Refining a nanobody against flagellar protein FlbD

This site on the bacterial flagellar protein FlbD poses a problem of mixed chemistry. Its strands and loops set greasy side chains among charged and polar ones, so a binder must cover nonpolar surface without stranding groups that need water or a partner. All structures here, and all verdicts on whether binding rises, falls or holds, come from computation rather than measurement.

Target sequence: MIKVTRLNDAVMVVNVEKIQSLQATPDTVITFTNHDKLMVKEPLEEISQRIVEYRRAVNCRPVDGENIGQSLHRQRVD

Starting nanobody: QVQLAESGGGLVQAGGSLRLSCAASGRTSSLLSMGWFRQAPGKERDFVAGIGRSGRRTYYADSVKGRFTITRDNYKNTLYLQMDSLKPEDTAVYYCKGIEEGYSPYTLIEVWGQGTLVTVSS

The two are predicted to dock like this:
């Protein structure tokens, strides 16, 4: 779970497991696996970093950790 | 619903300058990010420049970086493209694009203008 900020300044928490892609328009658009799209105030790089930090926290638990993987980070020109 | 209308296209000599405008009307409070695209004859529509809702964040295609400047005036609901040092390869129909927030924050709608022709002669 990571915090994001809508353009109306509402803070919300989104499930990292449901994020399919990120796009900069230059405002950041999060596409979810159900095809919903959410525009957020944070730059794409900041959202990407929050995803990485979330996955690092999960991998530091006492179970066998996986290497920190790449976040679902994309840049589109359309 | 938001409607977009481009203006400012025309014929210009290589090395010259031109400023495009895109006036937004209708439900402009739902308008978020905006950008410019262009389509040359026989080619796909290509990204030129984008600007965030606040006007602070911008992004440019490599082919126009340093020559073109995107700005927006949220008071007038107008998007601008200042094009300097124009080259014949900049000849295209230029389209204004907006991203509109729908009734739900989870619905984003692309809105396009009709295009304005820019011709750069050598």
């Amino acid at each position: 779970m990571i915090k994001v900020t809508r353009l109306n300044d509402a803070v919300m928490v989104v499930n990292v497991e449901k994020i399919q892609s990120l796009q900069a328009t230059p405002d950041t658009v999060i596409t979810f696996t159900n095809h919903d799209k959410l525009m957020v105030k944070e730059p794409l790089e900041e959202i990407s970093q929050r995803i990485v930090e979330y996955r690092r926290a999960v991998n530091c638990r006492p179970v066998d950790g996986e290497n920190i993987g790449q976040s679902l980070h994309r840049q589109r020109v359309d | 619903q938001v409607q977009l209308a481009e203006s400012g296209g025309g014929l210009v000599q290589a090395g010259g300058s031109l400023r495009l405008s895109c006036a937004a009307s209708g439900r402009t409070s739902s308008l978020l990010s905006m950008g410019w695209f262009r389509q040359a004859p026989g080619k796909e529509r290509d990204f030129v420049a984008g600007i965030g809702r606040s006007g602070r964040r911008t992004y440019y295609a490599d082919s126009v970086k340093g020559r073109f400047t995107i700005t927006r005036d949220n008071y007038k609901n107008t998007l601008y493209l200042q094009m300097d040092s124009l080259k014949p390869e900049d000849t295209a129909v230029y389209y204004c694009k907006g991203i509109e927030e729908g009734y739900s924050p989870y619905t984003l709608i692309e809105v396009w203008g009709q295009g304005t022709l820019v011709t750069v002669s050598s």

Numbering is sequential along each chain, not by an antibody scheme. Every replacement is made in the nanobody, on the running best, which is initially the starting design.

The first variant changes I to L at position 51, a CDR2 residue that only grazes target T25 and P26. What this produces is weaker predicted binding. No reliable pose emerges, and such marginal contacts do not explain why.

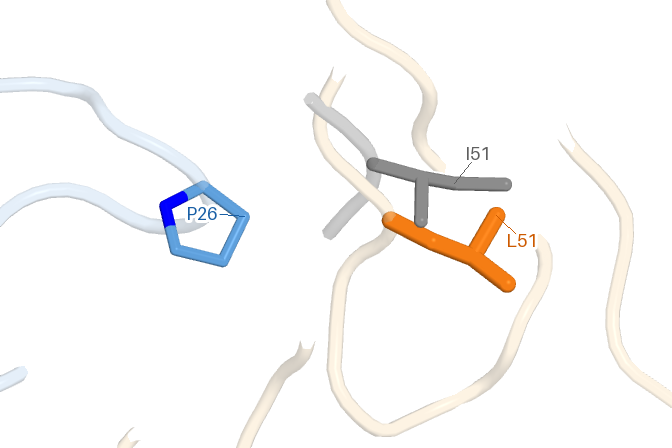
I to L at position 51 near target P26, with the old side chain gray, the new one orange and the target blue. These views use one predicted model apiece and draw its polar contacts as dashes; the discussion ignores those that don't recur across predictions.

The next variant combines R to W at position 57 with P to E at position 105. R57 rests on target P26, and P105, in CDR3, on target R6. This binder is a weaker predicted hit than the running best. Its placement is uncertain, and neither replacement can be blamed separately.

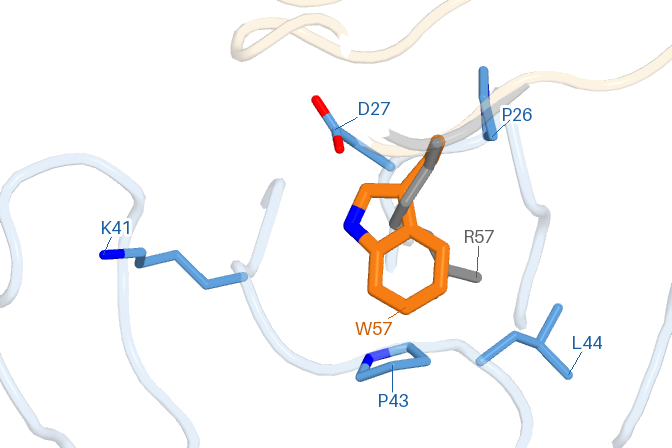
R to W at position 57, overlaid on the earlier pose, with target P26, D27, K41 and P43.

E to L at position 101 alters a CDR3 residue with no steady target contact. The thing to know is that it weakens the modelled interaction. The complex cannot be placed confidently, and the contacts offer no explanation.

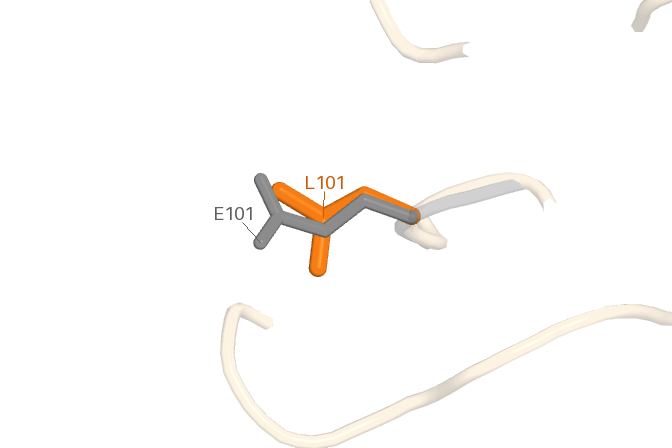
E to L at position 101, overlaid on the earlier pose, with no target residue close enough to draw.

T to I at position 58 comes with L to P at position 108. T58 skims target P26, while L108 lies against target V29, K37 and M39. Given both, the variant is expected to fall short of the running best. No dependable pose results. Proline may sacrifice nonpolar contact and distort CDR3, though its effect is not isolated.

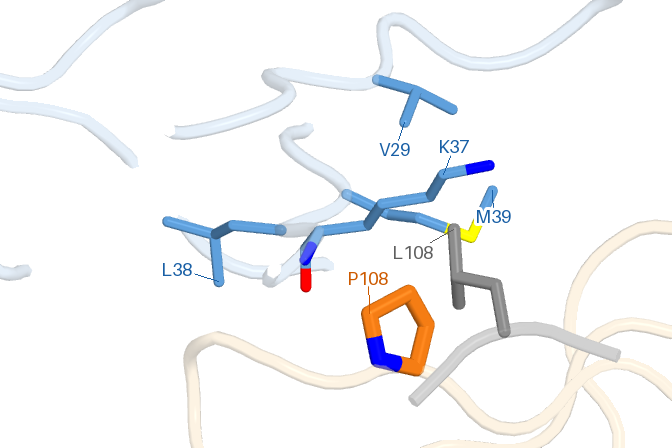
L to P at position 108, with target V29, K37, L38 and M39.

R to L at position 53 is paired with Y to H at position 106. R53 touches target L7 and makes a backbone hydrogen bond with target D27. Y106 nestles among target M12, F32, D36 and L38, and its backbone bonds to that of target K37. This is probably a worse binder, and its pose is unresolved. Histidine may be too small and polar for that pocket, but losing R53 could also matter.

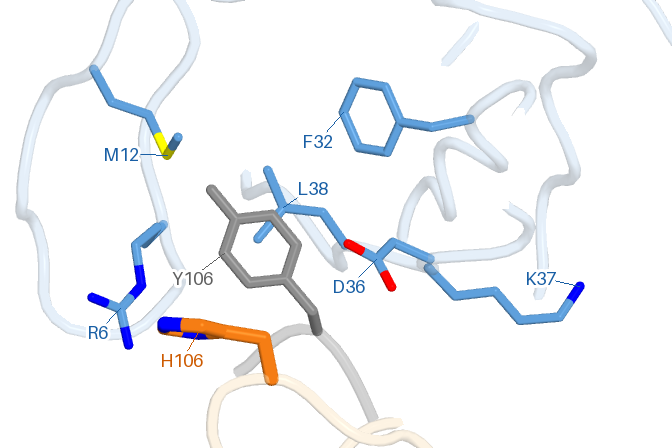
Y to H at position 106, overlaid on the earlier pose, with target M12, F32, D36 and L38.

Y to F at position 106 removes just the hydroxyl from the ring in that pocket. The result is essentially unaltered predicted binding, so the starting design stays. F106 keeps the same contacts, suggesting that the hydroxyl is dispensable.

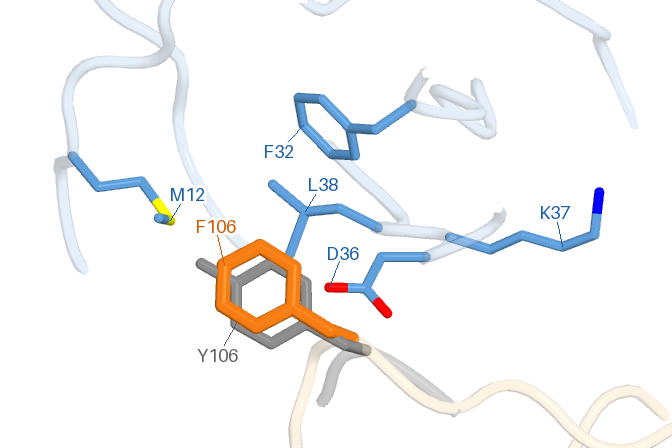
Y to F at position 106, with target M12, F32, D36 and L38.

S to R at position 33 accompanies K to R at position 97. S33, in CDR1, hydrogen-bonds to target T25 and D27, whereas K97 has no lasting target contact. The pair makes a weaker predicted hit, with no trustworthy pose. Arginine may be too long for the space at 33, although the replacements are not separated.

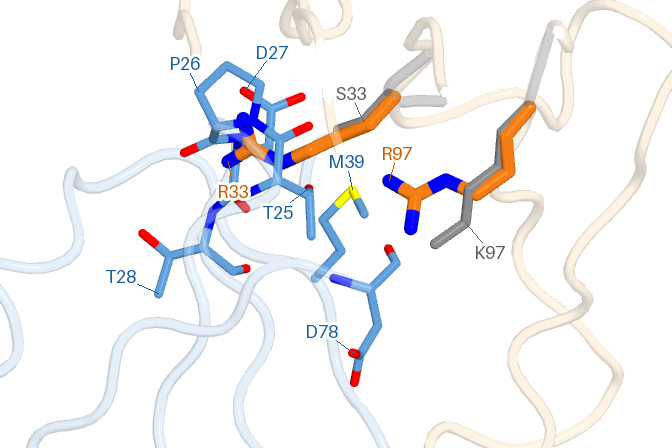
S to R at position 33 and K to R at position 97, overlaid on the earlier pose, with target T25, P26 and D27.

Y to R at position 59, where tyrosine brushes target P26, is tried with Y to F at position 106, in the pocket beside target F32. Together they strengthen the modelled interaction, and both enter the running best. R59 settles against P26 while F106 retains the pocket contacts. Since F106 alone was neutral, R59 probably supplies the gain, perhaps because its flexible chain fits the proline better.

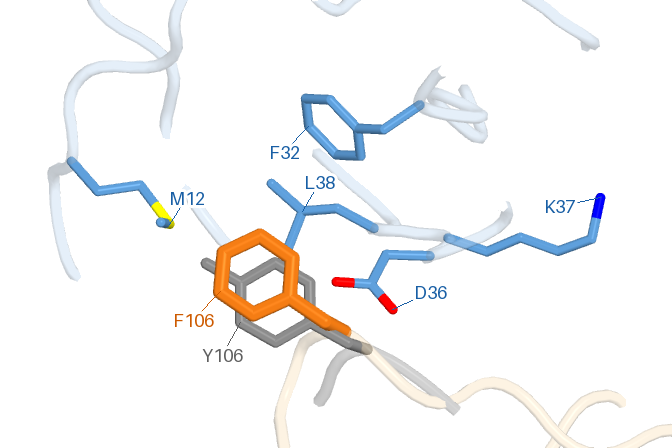
Y to F at position 106, with target M12, F32, D36, K37 and L38.

S to D at position 33 changes the hydrogen-bonding partner of target T25 and D27. The variant is expected to surpass the running best, and takes its place. D33 keeps the bond to T25, bonds to the backbone of D27 and reaches target M39. This snugger fit apparently outweighs both the nearby like charge of D27 and the loss of binder R53's backbone bond to it.

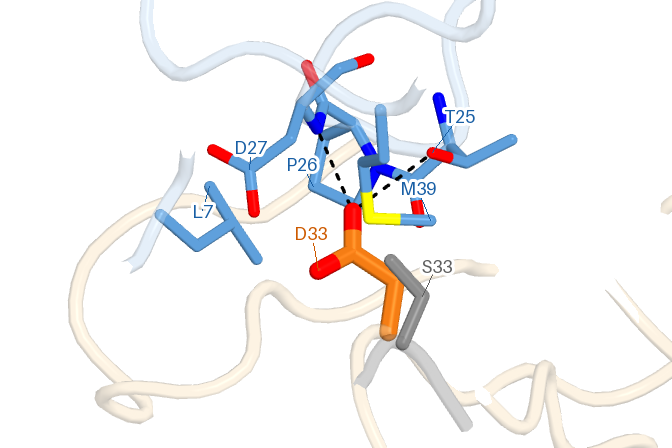
S to D at position 33, with target T25, P26, D27 and M39.

E to W at position 101 replaces a glutamate that, in the current model, forms a salt bridge with target R6. The prediction is a far worse binder. No credible pose is found. The bridge is necessarily gone, but leucine did poorly here before any steady bridge existed, so that loss may not be the whole cause.

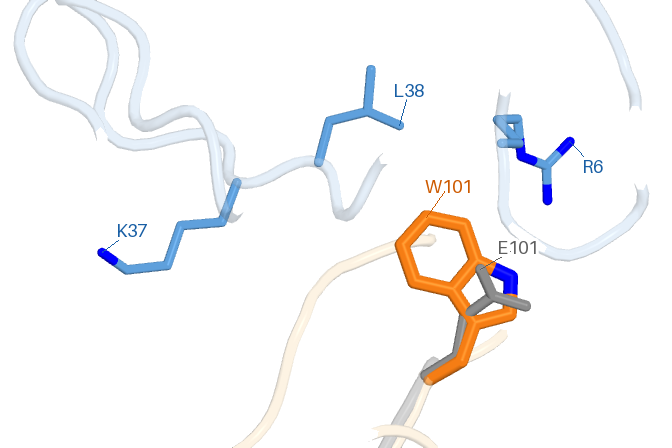
E to W at position 101, overlaid on the earlier pose, with target R6, K37 and L38.

L to K at position 32 joins I to S at position 99. L32 contacts target L7 and M39, and I99 contacts target T25 and M39. What they produce is weaker predicted binding. K32 keeps its neighbours, but S99 scarcely reaches M39. Binder P105 and E110 gain contacts, while R57 leaves target P43 and F106 loses its backbone bond. Polar groups plausibly suit the greasy patch around M39 poorly.

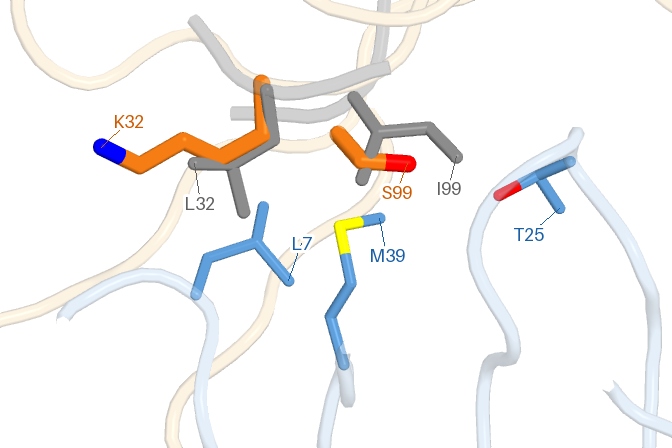
L to K at position 32 and I to S at position 99, with target L7, T25 and M39.

F to Y at position 106 returns the hydroxyl to the ring lying among target M12, F32, D36 and L38. This binder is a comparable predicted hit, and F106 stays. Y106 keeps the backbone bond but drifts from M12 and F32, while binder P105 leaves target R6 and D33 meets target P26. Either ring seems acceptable.

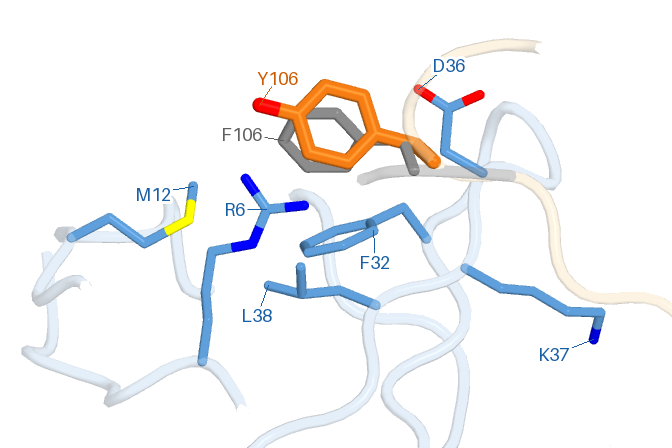
F to Y at position 106, with target R6, M12, F32, D36 and L38.

F to E at position 106 exchanges that same pocket-filling ring for a carboxylate. It greatly weakens the modelled interaction, leaving no convincing pose. A negative charge is probably unwelcome among nonpolar side chains and beside target D36.

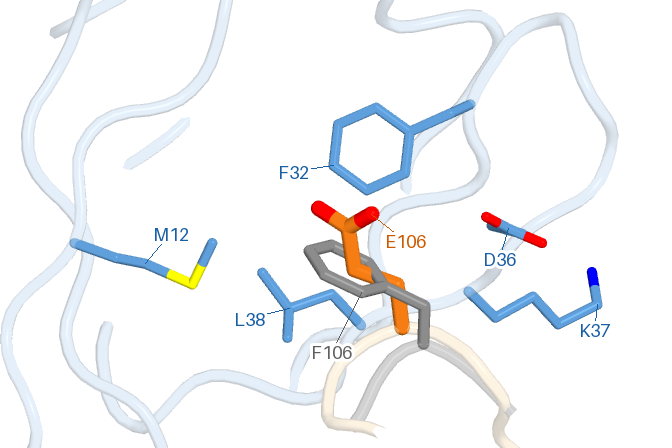
F to E at position 106, with target M12, F32, D36 and L38.

G to A at position 50 adds a methyl group where CDR2 just skirts target P26. The variant is expected to outdo the running best, and is carried forward. A50 touches target T25 and P26 only lightly, but binder R53 regains its backbone bond with target D27, and R59 lies against P26 again, a contact that had lapsed. Alanine may help indirectly by steadying the loop.

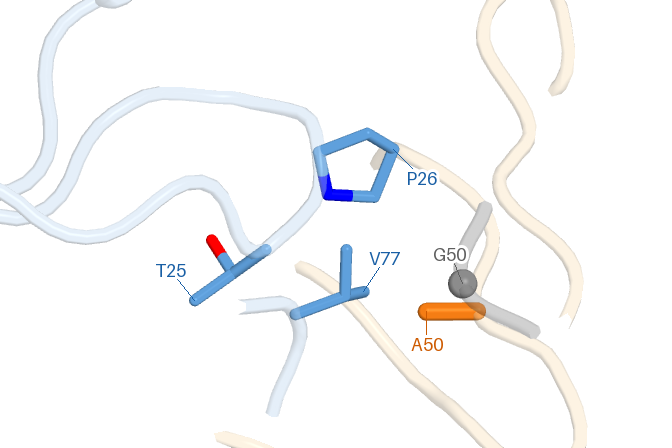
G to A at position 50, with target T25 and P26.

E to K at position 110 reverses a CDR3 charge with no steady target partner. This is probably a neutral change, and it is not kept. K110 finds no partner either, which likely explains the indifference.

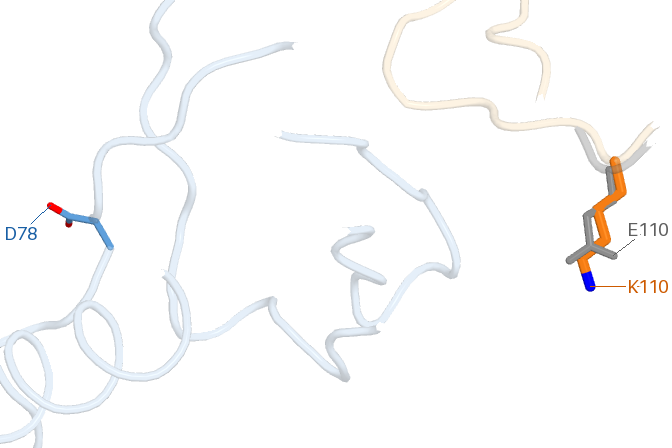
E to K at position 110, with target D78.

I to V at position 51, on the fringe of target T25 and P26, comes with F to I at position 106, in the pocket beside target F32. The outcome is weaker predicted binding. V51 remains peripheral. I106 keeps the backbone bond and touches target D36, but loses M12, F32 and L38. A branched side chain probably cannot span the pocket as a ring does, though V51 may contribute.

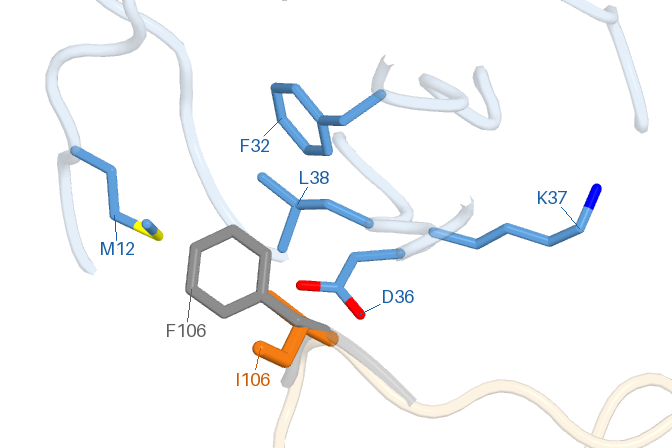
F to I at position 106, with target M12, F32, D36 and L38.

L to I at position 32 shifts the branch point of the side chain facing target L7 and M39. This binder is a far weaker predicted hit. I32 keeps both neighbours and binder D33 meets target P26, but R53 loses its hold on target L7 and D27. Branching near the backbone may disturb how CDR1 and CDR2 fit together.

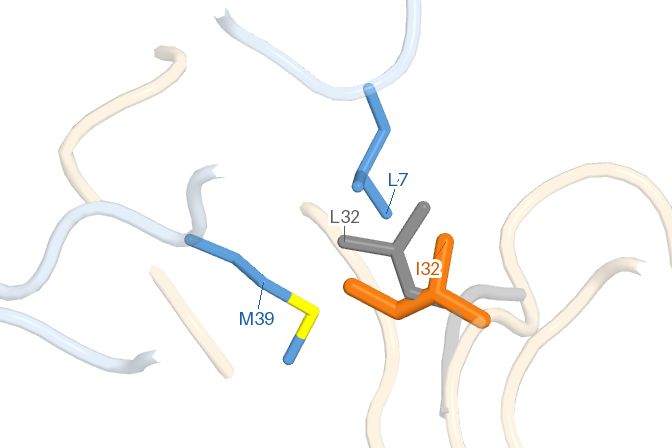
L to I at position 32, with target L7 and M39.

E to L at position 101 is combined with P to I at position 105. E101 forms the salt bridge with target R6, which P105 also touches. The pair strengthens the modelled interaction and becomes the running best. L101 has no steady contact, while I105 lies against both R6 and target L38. Added nonpolar contact at 105 is a plausible reason, since L101 alone hurt an earlier design, but I105 is never tested separately.

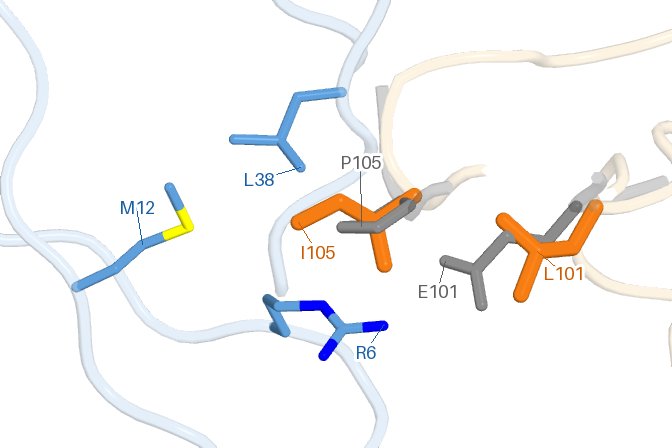
P to I at position 105 and E to L at position 101, with target R6, M12 and L38.

That variant is the best overall. It carries D33, A50, R59, L101, I105 and F106, has a confidently modelled interface, and is predicted to bind far better than the start.

Final nanobody: QVQLAESGGGLVQAGGSLRLSCAASGRTSSLLDMGWFRQAPGKERDFVAAIGRSGRRTRYADSVKGRFTITRDNYKNTLYLQMDSLKPEDTAVYYCKGIELGYSIFTLIEVWGQGTLVTVSS

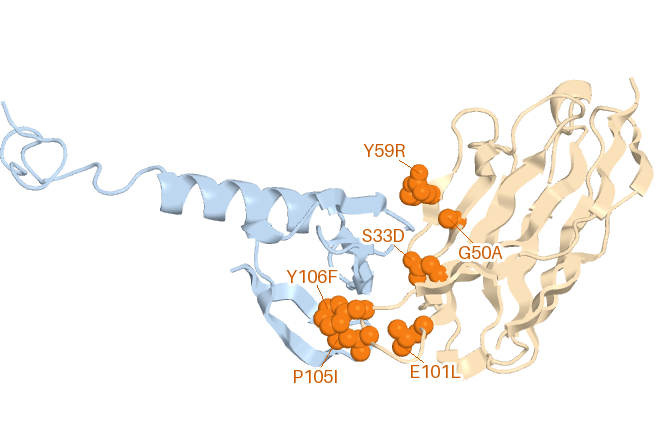
The final complex, with the target pale blue, the binder pale orange and side chains that differ from the start as orange spheres.

Against this target, the predictions favor a nonpolar CDR3. Position 106 prefers F or Y beside target F32, D36 and L38, with its backbone bonded to target K37. Binder I105 covers target R6 and L38, while L32, I99 and L108 surround target M39.

Around target A24 to D27, the predictions favor short side chains backed by arginines. Binder D33 supplies hydrogen bonds, and A50 seems to support CDR2. R53 holds target L7 and D27, R57 forms a salt bridge with D27, and R59 lies over target P26 and bonds to the backbone of A24.

The replacements most clearly to avoid are glutamate at 106, tryptophan at 101, isoleucine at 32 and leucine at 51. Polar residues near target M39, arginine at 33 and proline at 108 are also suspect, though they are tested only in pairs.